# Side-chain swaps in a minibinder against a DUF403 domain-containing protein

The target is a DUF403 domain-containing protein from Arcobacteraceae.

Target sequence: MEQLLTTNVANNLYWFGRYLERVEATLIETLFHFDKIVDIDKDSGKKFYKKLGIDIEYTNAKDFLKESIFGKHDANIYKLISYAKENAIISRSNIDTEAFGSVIELADLLKHSSHANFSIDCRFIEYILSLISQIWGELTRREKRDTSDYFIRLGKFVEKVDFHLRVGHDKEFSLVVIEEIDKIATILAPNAKFKTYDENDTYEAILNSVNSKINKIIVEEE

Starting binder sequence: MTIRDEILADFLQVLKIAAKGKIEEADRKLEELIEKTKERLPGRYGSRLIFAMTQLYNDIRWNAVQ

Computed backbone of the complex, before any changes:
């Protein structure tokens, strides 16, 4: 382990990775469901958000995009980006300077777009996704990884597991990603004992076990 | 089974090959999958799906060679 982080910084780096990934994964799904709402099934977006525990309402595909970003629910993209920004501010000294600047740019974009006359379409969704891709690129361009990078990646991968299990994809995707989580966990907490998972465990059991592992890693770091 | 489901099933196999350390084979199969996805899911979603698959593949590939 290269250096120690406070529990607060480690937790904020972890949640920064979680929220940034959640924004990205959610927006990619909104593009998929936008096309289905237009051509196939007007309820496609409601079915998707129901898997996230959200009862979203919209009148058409364009309104679906607006409700995904600025709607009054816990998965709205503006809220999630605001959380990621706050996590980045608290852990600023442990985040690449260019990546931090790009997070601020993304948050400012959403703030400007929240004012009444901004039109939301698929090109706007793609622009957000492009900024997120830039942030990931800036975060991962270093050849040597440190403790901060591992906490951000831990957040990213845990969110991939959480999101994948919620949307009902094959559990094997989650198990493959969990193997990568386990590699990082061994690096960050080499003396800790961690429960293994198998494909027969319930979604909730898998998530609870992953969250317990993360809590151990963050506490042990301090 | 939808086209997206078929592509994601193919992607799972690519990830398994990479996780076993068979990087040249996984690289080749990912390239084939990208071309299939461009053909079968043209447009904004398909492009973002390709990017997301490539990003996760690179994360797993990087760890496999470390």
């Amino acid at each position: 382990m290269e250096q120690l982080l406070t529990t607060n910084v480690a937790n904020n780096l972890y949640w920064f990775g979680r929220y940034l990934e959640r924004v990205e994964a959610t927006l990619i799904e909104t593009l998929f469901h936008f096309d289905k709402i237009v051509d196939i099934d007007k309820d496609s977006g409601k079915k998707f958000y129901k898997k996230l525990g959200i009862d979203i309402e919209y009148t058409n595909a364009k309104d679906f995009l607006k409700e995904s970003i600025f709607g009054k629910h816990d998965a709205n993209i503006y809220k999630l980006i605001s959380y990621a920004k706050e996590n980045a501010i608290i852990s600023r000294s442990n985040i690449d300077t260019e990546a931090f600047g790009s997070v601020i740019e993304l948050a400012d974009l959403l703030k400007h777009s929240s004012h009444a006359n901004f039109s939301i379409d698929c090109r706007f969704i793609e622009y957000i996704l492009s900024l997120i891709s830039q942030i990931w690129g800036e975060l991962t361009r270093r050849e040597k990884r440190d403790t901060s990078d591992y906490f951000i990646r831990l957040g990213k991968f845990v969110e991939k597991v959480d999101f994948h299990l919620r949307v009902g994809h094959d559990k094997e995707f989650s198990l493959v990603v969990i193997e990568e989580i386990d590699k990082i966990a061994t690096i960050l907490a080499p003396n800790a004992k961690f429960k293994t998972y198998d494909e027969n465990d319930t979604y909730e059991a898998i998530l609870n076990s992953v969250n317990s592992k993360i809590n151990k890693i963050i506490v042990e770091e301090e | 089974m939808t086209i997206r489901d078929e592509i994601l099933a193919d992607f799972l196999q690519v990830l398994k090959i990479a996780a076993k350390g068979k990087i040249e084979e996984a690289d080749r199969k990912l390239e084939e999958l990208i071309e299939k996805t461009k053909e079968r899911l043209p447009g904004r979603y398909g492009s973002r799906l390709i990017f997301a698959m490539t990003q996760l593949y690179n994360d797993i590939r990087w760890n496999a060679v470390q």

All structures and binding outcomes here are computed predictions, not measurements.

## Helix 1 and the end of helix 3

The first mutant, L to V at binder position 15, is predicted to weaken binding. In helix 1, L15 rests against target F173 and V176, whereas valine only grazes V176. The shorter side chain probably cannot reach across this hydrophobic patch, and the starting design remains the current lead.

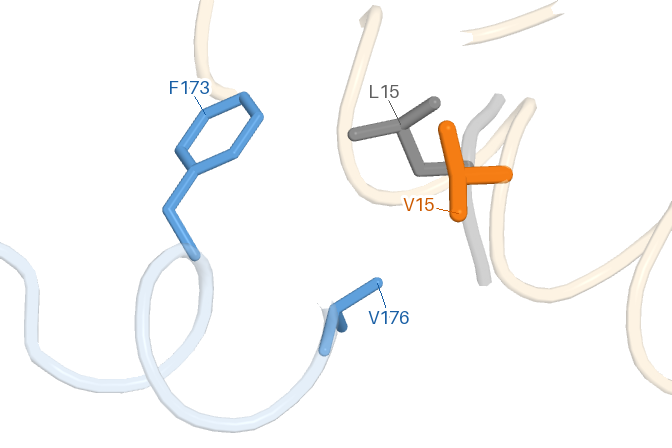
L to V at position 15 beside target F173 and V176, with the old side chain gray, the new one orange and target residues blue. In every panel, a dashed line is a polar contact in that particular model; the description keeps to bonds found in a majority of the models.

Swapping W to V at position 62, in helix 3, leaves predicted binding essentially unchanged. The tryptophan lies against target loop residue R145, and valine finds no steady partner. That contact appears to contribute little in this design, and the swap is not kept.

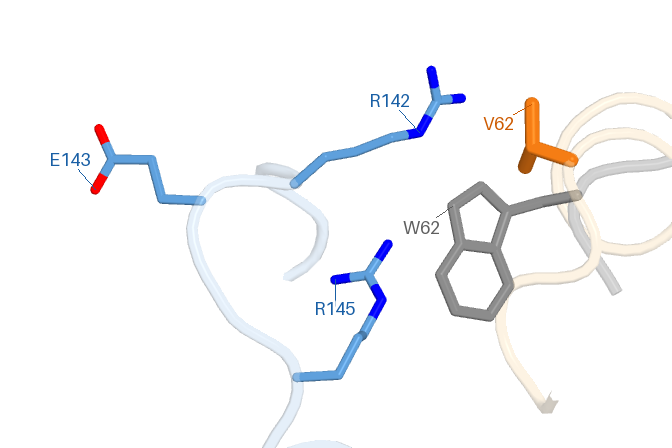
W to V at position 62, with target R142, E143 and R145.

A to N at position 64 is predicted to strengthen binding greatly. Alanine has no stable contact, but the asparagine amide, both a donor and an acceptor, hydrogen bonds to target E180 and K183. Nearby, binder W62 gains contact with target Y150 and a backbone hydrogen bond to R145, suggesting that the end of the helix is better seated. This mutant becomes the current lead.

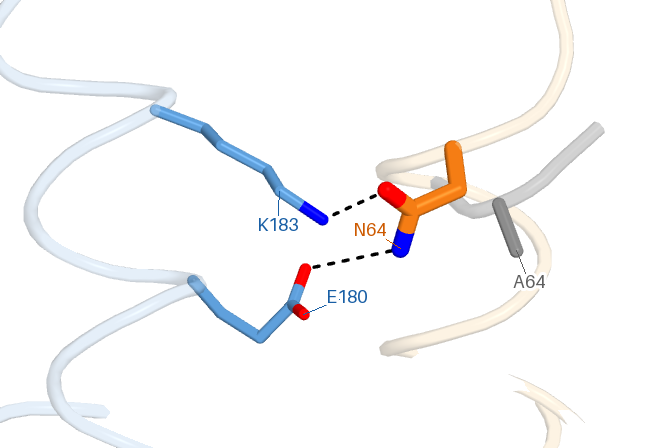
A to N at position 64, with target E180 and K183.

A mutant combining K to H at position 16, D to F at position 59 and W to D at position 62 ranks far lower. In the current lead, K16 forms a salt bridge with target E172, D59 pairs with target R153 and K156, and W62 lies against target R145, Y150 and R153. The mutant cannot be placed reliably on the target, so its contacts are unknown and no single swap can be blamed.

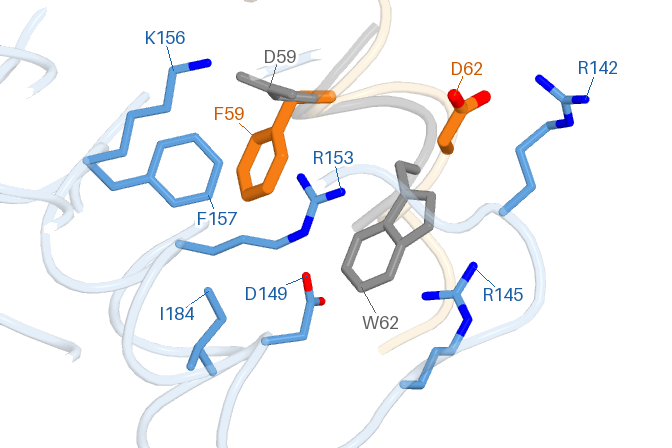
W to D at position 62 and D to F at position 59, overlaid on the earlier pose, with target R145, R153, K156 and F157.

With K to R at position 20, predicted binding stays about the same. Neither side chain makes a lasting contact with the target from this helix 1 site, and lysine is retained.

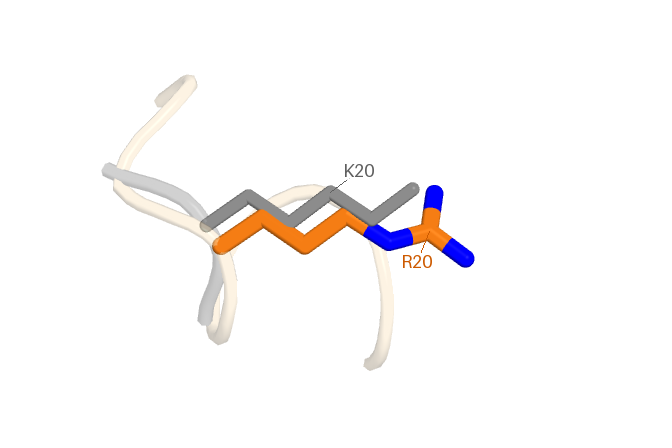
K to R at position 20, with no target residue near enough to draw.

W to Q at position 62 reduces predicted binding. Glutamine hydrogen bonds to target R145 but gives up the ring's packing against R145, Y150 and R153, and binder N64 loses its hydrogen bond to target E180. W62 is more engaged now than when valine replaced it, which may explain the different result.

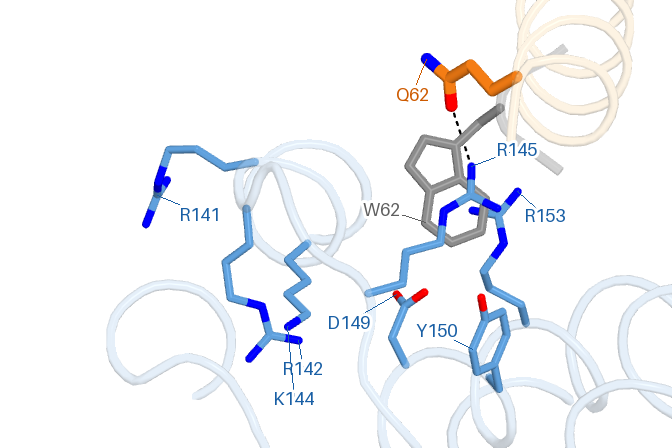
W to Q at position 62, with target R145, Y150 and R153.

The mutant with N to Y at position 63 ranks far below the current lead. N63 hydrogen bonds to target E180, including its backbone, and touches I184. Tyrosine meets target Y150, F157 and I184 but makes no such bonds, and its bulk apparently cannot substitute for them.

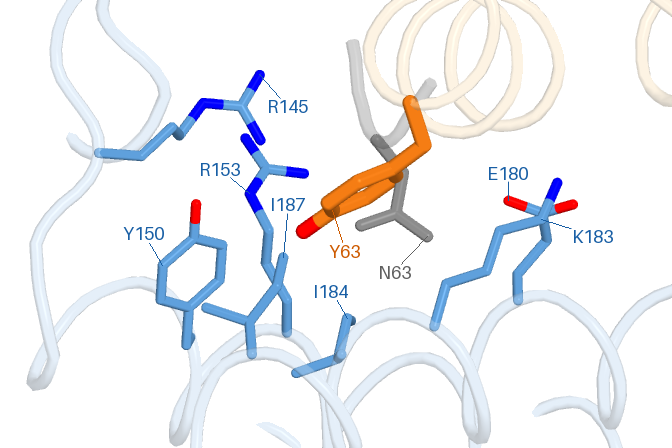
N to Y at position 63, with target Y150, E180, K183 and I184.

N to Q at position 63 is predicted to weaken binding. The amide survives, but it only brushes target E180, I184 and their neighbors. An extra methylene probably carries it out of hydrogen-bonding position.

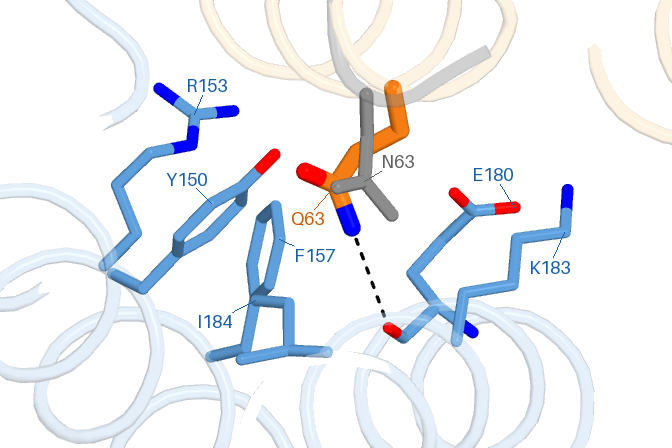
N to Q at position 63, with target F157, E180, K183 and I184.

## Charged and polar sites along helix 3

Swapping R to E at position 44 sharply reduces predicted binding. R44 lies against target L31 and C122 and forms a salt bridge with E126. Glutamate loses these contacts and sets a negative charge beside E126, so repulsion likely adds to the cost.

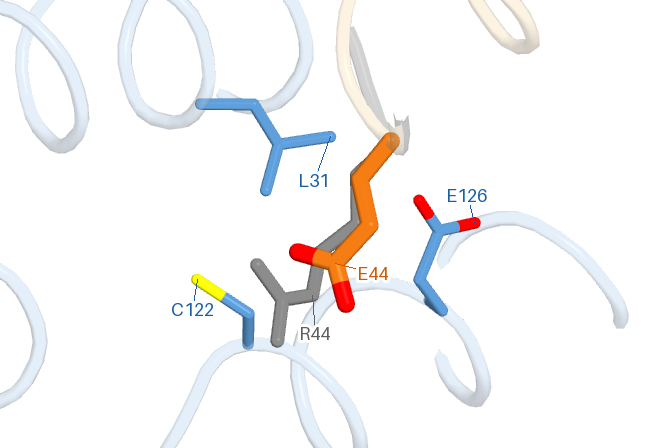
R to E at position 44, with target L31, C122 and E126.

N to L at position 63 ranks lower. Leucine is close to asparagine in size and still touches target E180 and I184, but its side chain cannot hydrogen bond. Although contacts also shift elsewhere, the tyrosine, glutamine and leucine mutants all lose the bonds to E180, which points to these as the reason N63 is favored.

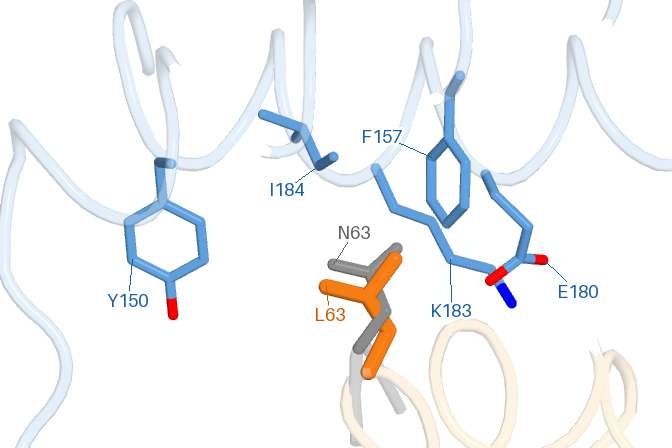
N to L at position 63, with target E180, K183 and I184.

With D to L at position 59, predicted binding is improved. Salt bridges to target R153 and K156 give way to packing against the same residues, while contact with F157 persists. The long carbon stems of arginine and lysine can accommodate a hydrophobic partner, which may account for the gain, as may a new hydrogen bond from the backbone of binder A19 to target K183. The current lead now carries L59 and N64.

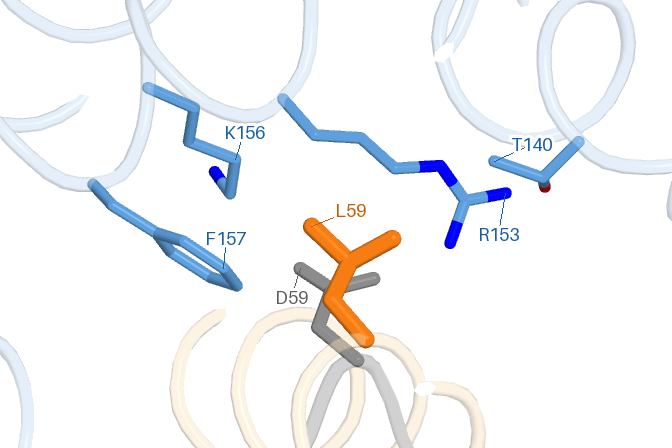
D to L at position 59, with target R153, K156 and F157.

## The face formed by helices 1 and 3

Together, K to R at position 16, Y to V at position 45 and R to L at position 48 make no clear difference to predicted binding. R16 preserves the salt bridge to target E172. V45 only skims target F32, where tyrosine met both I28 and F32, while L48 touches target L31 and F32 in place of L31 and L129. Losses and gains may offset one another, and none of the swaps is kept.

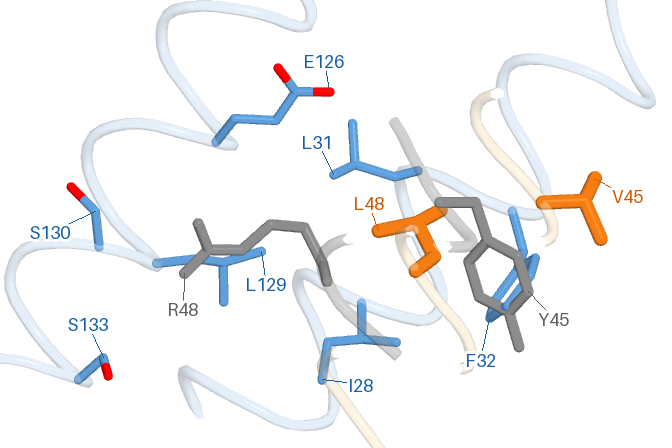
R to L at position 48 and Y to V at position 45, with target I28, L31, F32 and L129.

The combination of R to E at position 4, L to F at position 56 and L to D at position 59 ranks higher. Position 4 loses its contacts with target E29 and F32. F56 stays against target K160 and F173 and trades F157 for V177. The restored D59 forms salt bridges with target R153, K156 and now K160, although it also sits near the like charge of E21. Binder R44 leaves target C122 and E126, and both it and R48 pair with target D35.

A larger ring beside a well-paired aspartate plausibly suits this surface, but the contributions cannot be separated. All three swaps pass into the current lead.

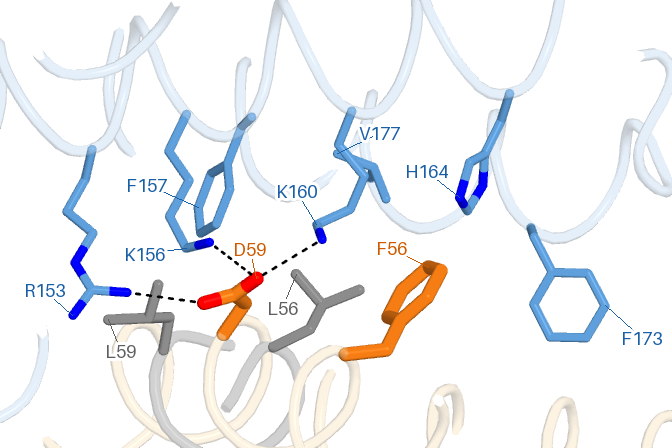
L to D at position 59 and L to F at position 56, with target R153, K156, K160, F173 and V177.

## The length of helix 3 and the tail

Q to Y at position 55 ranks level with the current lead. Glutamine hydrogen bonds to target E24 and S133, whereas tyrosine bonds to E21, E24 and K156 and leans on I28. The contacts do not explain why this broader reach brings no gain, and Q55 stays.

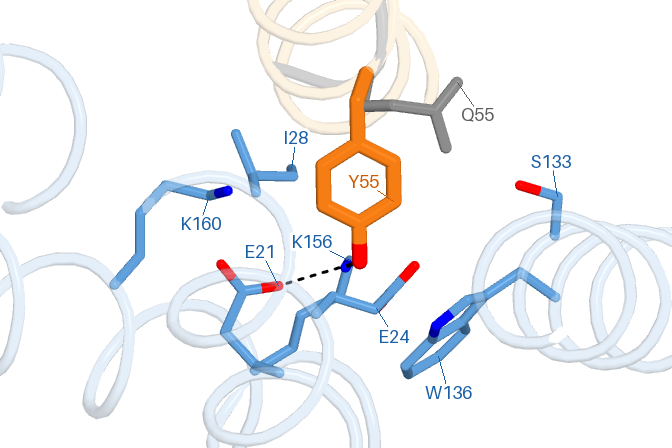
Q to Y at position 55, with target E21, E24, I28, S133 and K156.

After R to D at position 44, predicted binding is about unchanged. The salt bridge to target D35 disappears, and aspartate has no steady partner. Unlike the earlier glutamate, it does not sit close to target E126, which may be why this charge reversal is tolerated. The swap is not carried forward.

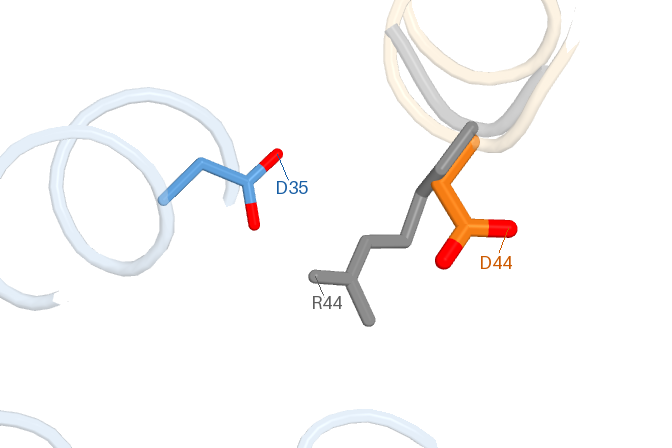
R to D at position 44, with target D35.

R to M at position 48 has little effect on predicted binding and is not adopted. Methionine keeps the contacts with target L31 and F32 but loses the salt bridges to D35 and E126. Binder R44 picks up the pairing with target E126, possibly compensating.

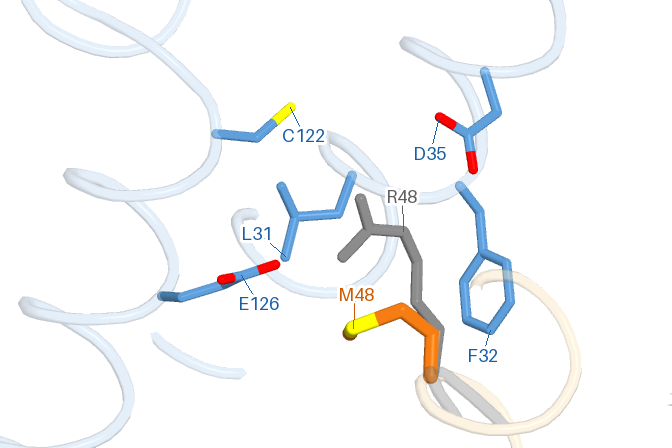
R to M at position 48, with target L31, F32, D35 and E126.

A mutant with F to N at position 51, F to T at position 56 and Q to W at position 66 is predicted to bind more weakly. Position 51 loses target I28 and L129, and position 56 loses target K160 and V177, keeping only F173. At the previously unengaged tail, W66 reaches target R145 and Y150. The lost aromatic packing seems to outweigh this addition, though no swap is isolated.

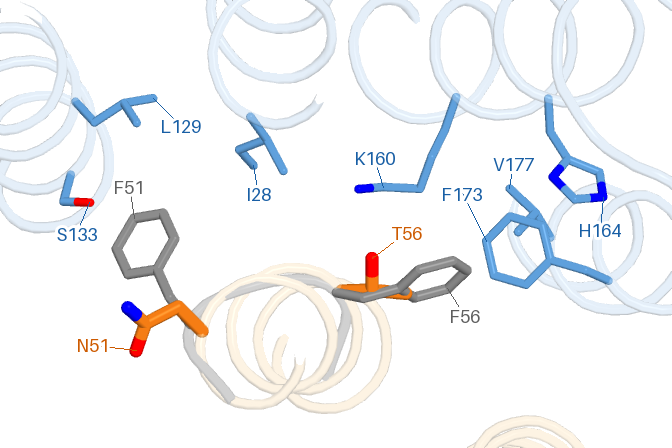
F to T at position 56 and F to N at position 51, with target I28, L129, K160, F173 and V177.

Combining R to H at position 44, Y to V at position 45 and W to A at position 62 leaves the ranking about the same. H44 and V45 retain only glancing contact with target D35 and F32, respectively. A62 gives up target T140, R145 and Y150 and scarcely reaches R153, which exchanges its salt bridge to binder D59 for a hydrogen bond to binder N63. The contacts do not explain why alanine is tolerated here when glutamine was costly earlier. The current lead stands.

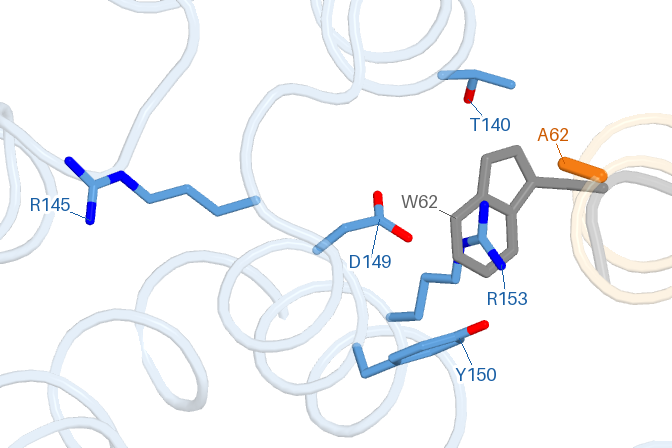
W to A at position 62, with target T140, R145, Y150 and R153.

## What the target favors in a binder

The best design overall is the mutant that introduced E4 and F56 and restored D59, and it ranks far above the start. Its net changes are R to E at position 4, L to F at position 56 and A to N at position 64.

Final binder sequence: MTIEDEILADFLQVLKIAAKGKIEEADRKLEELIEKTKERLPGRYGSRLIFAMTQFYNDIRWNNVQ

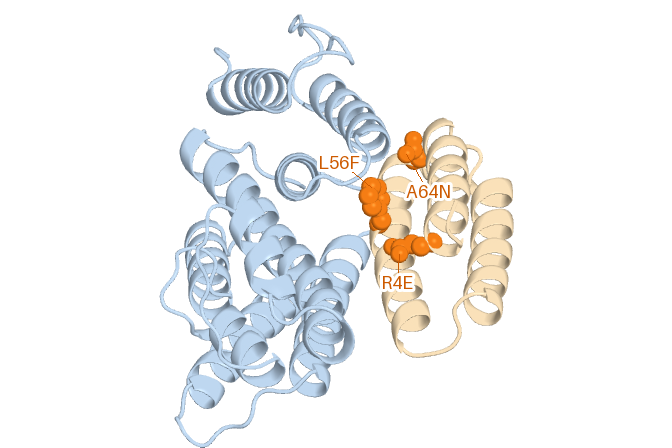
The final complex, with the target pale blue, the binder pale orange and side chains that differ from the start as orange spheres.

The predictions most clearly favor asparagines at binder positions 63 and 64, where short amides hydrogen bond to the target's E180 and K183 site. They also favor substantial hydrophobic side chains: leucine at 15 against target F173 and, on the evidence of combined swaps only, phenylalanine at 56 near target F173 and V177 and at 51 against target I28 and L129. Position 59 can meet target R153 and K156 with either leucine or aspartate. Leucine ranks higher alongside L56, while the best design pairs aspartate with F56.

Binder positions 20, 48 and 55 tolerate the swaps tried, as does 45 in combinations, and the value of W62 varies with the replacement and the surrounding sequence. The predictions argue against a longer or nonpolar side chain at 63, a shorter one at 15, small polar residues at 51 and 56 together, and a negative charge at 44 that lands beside target E126.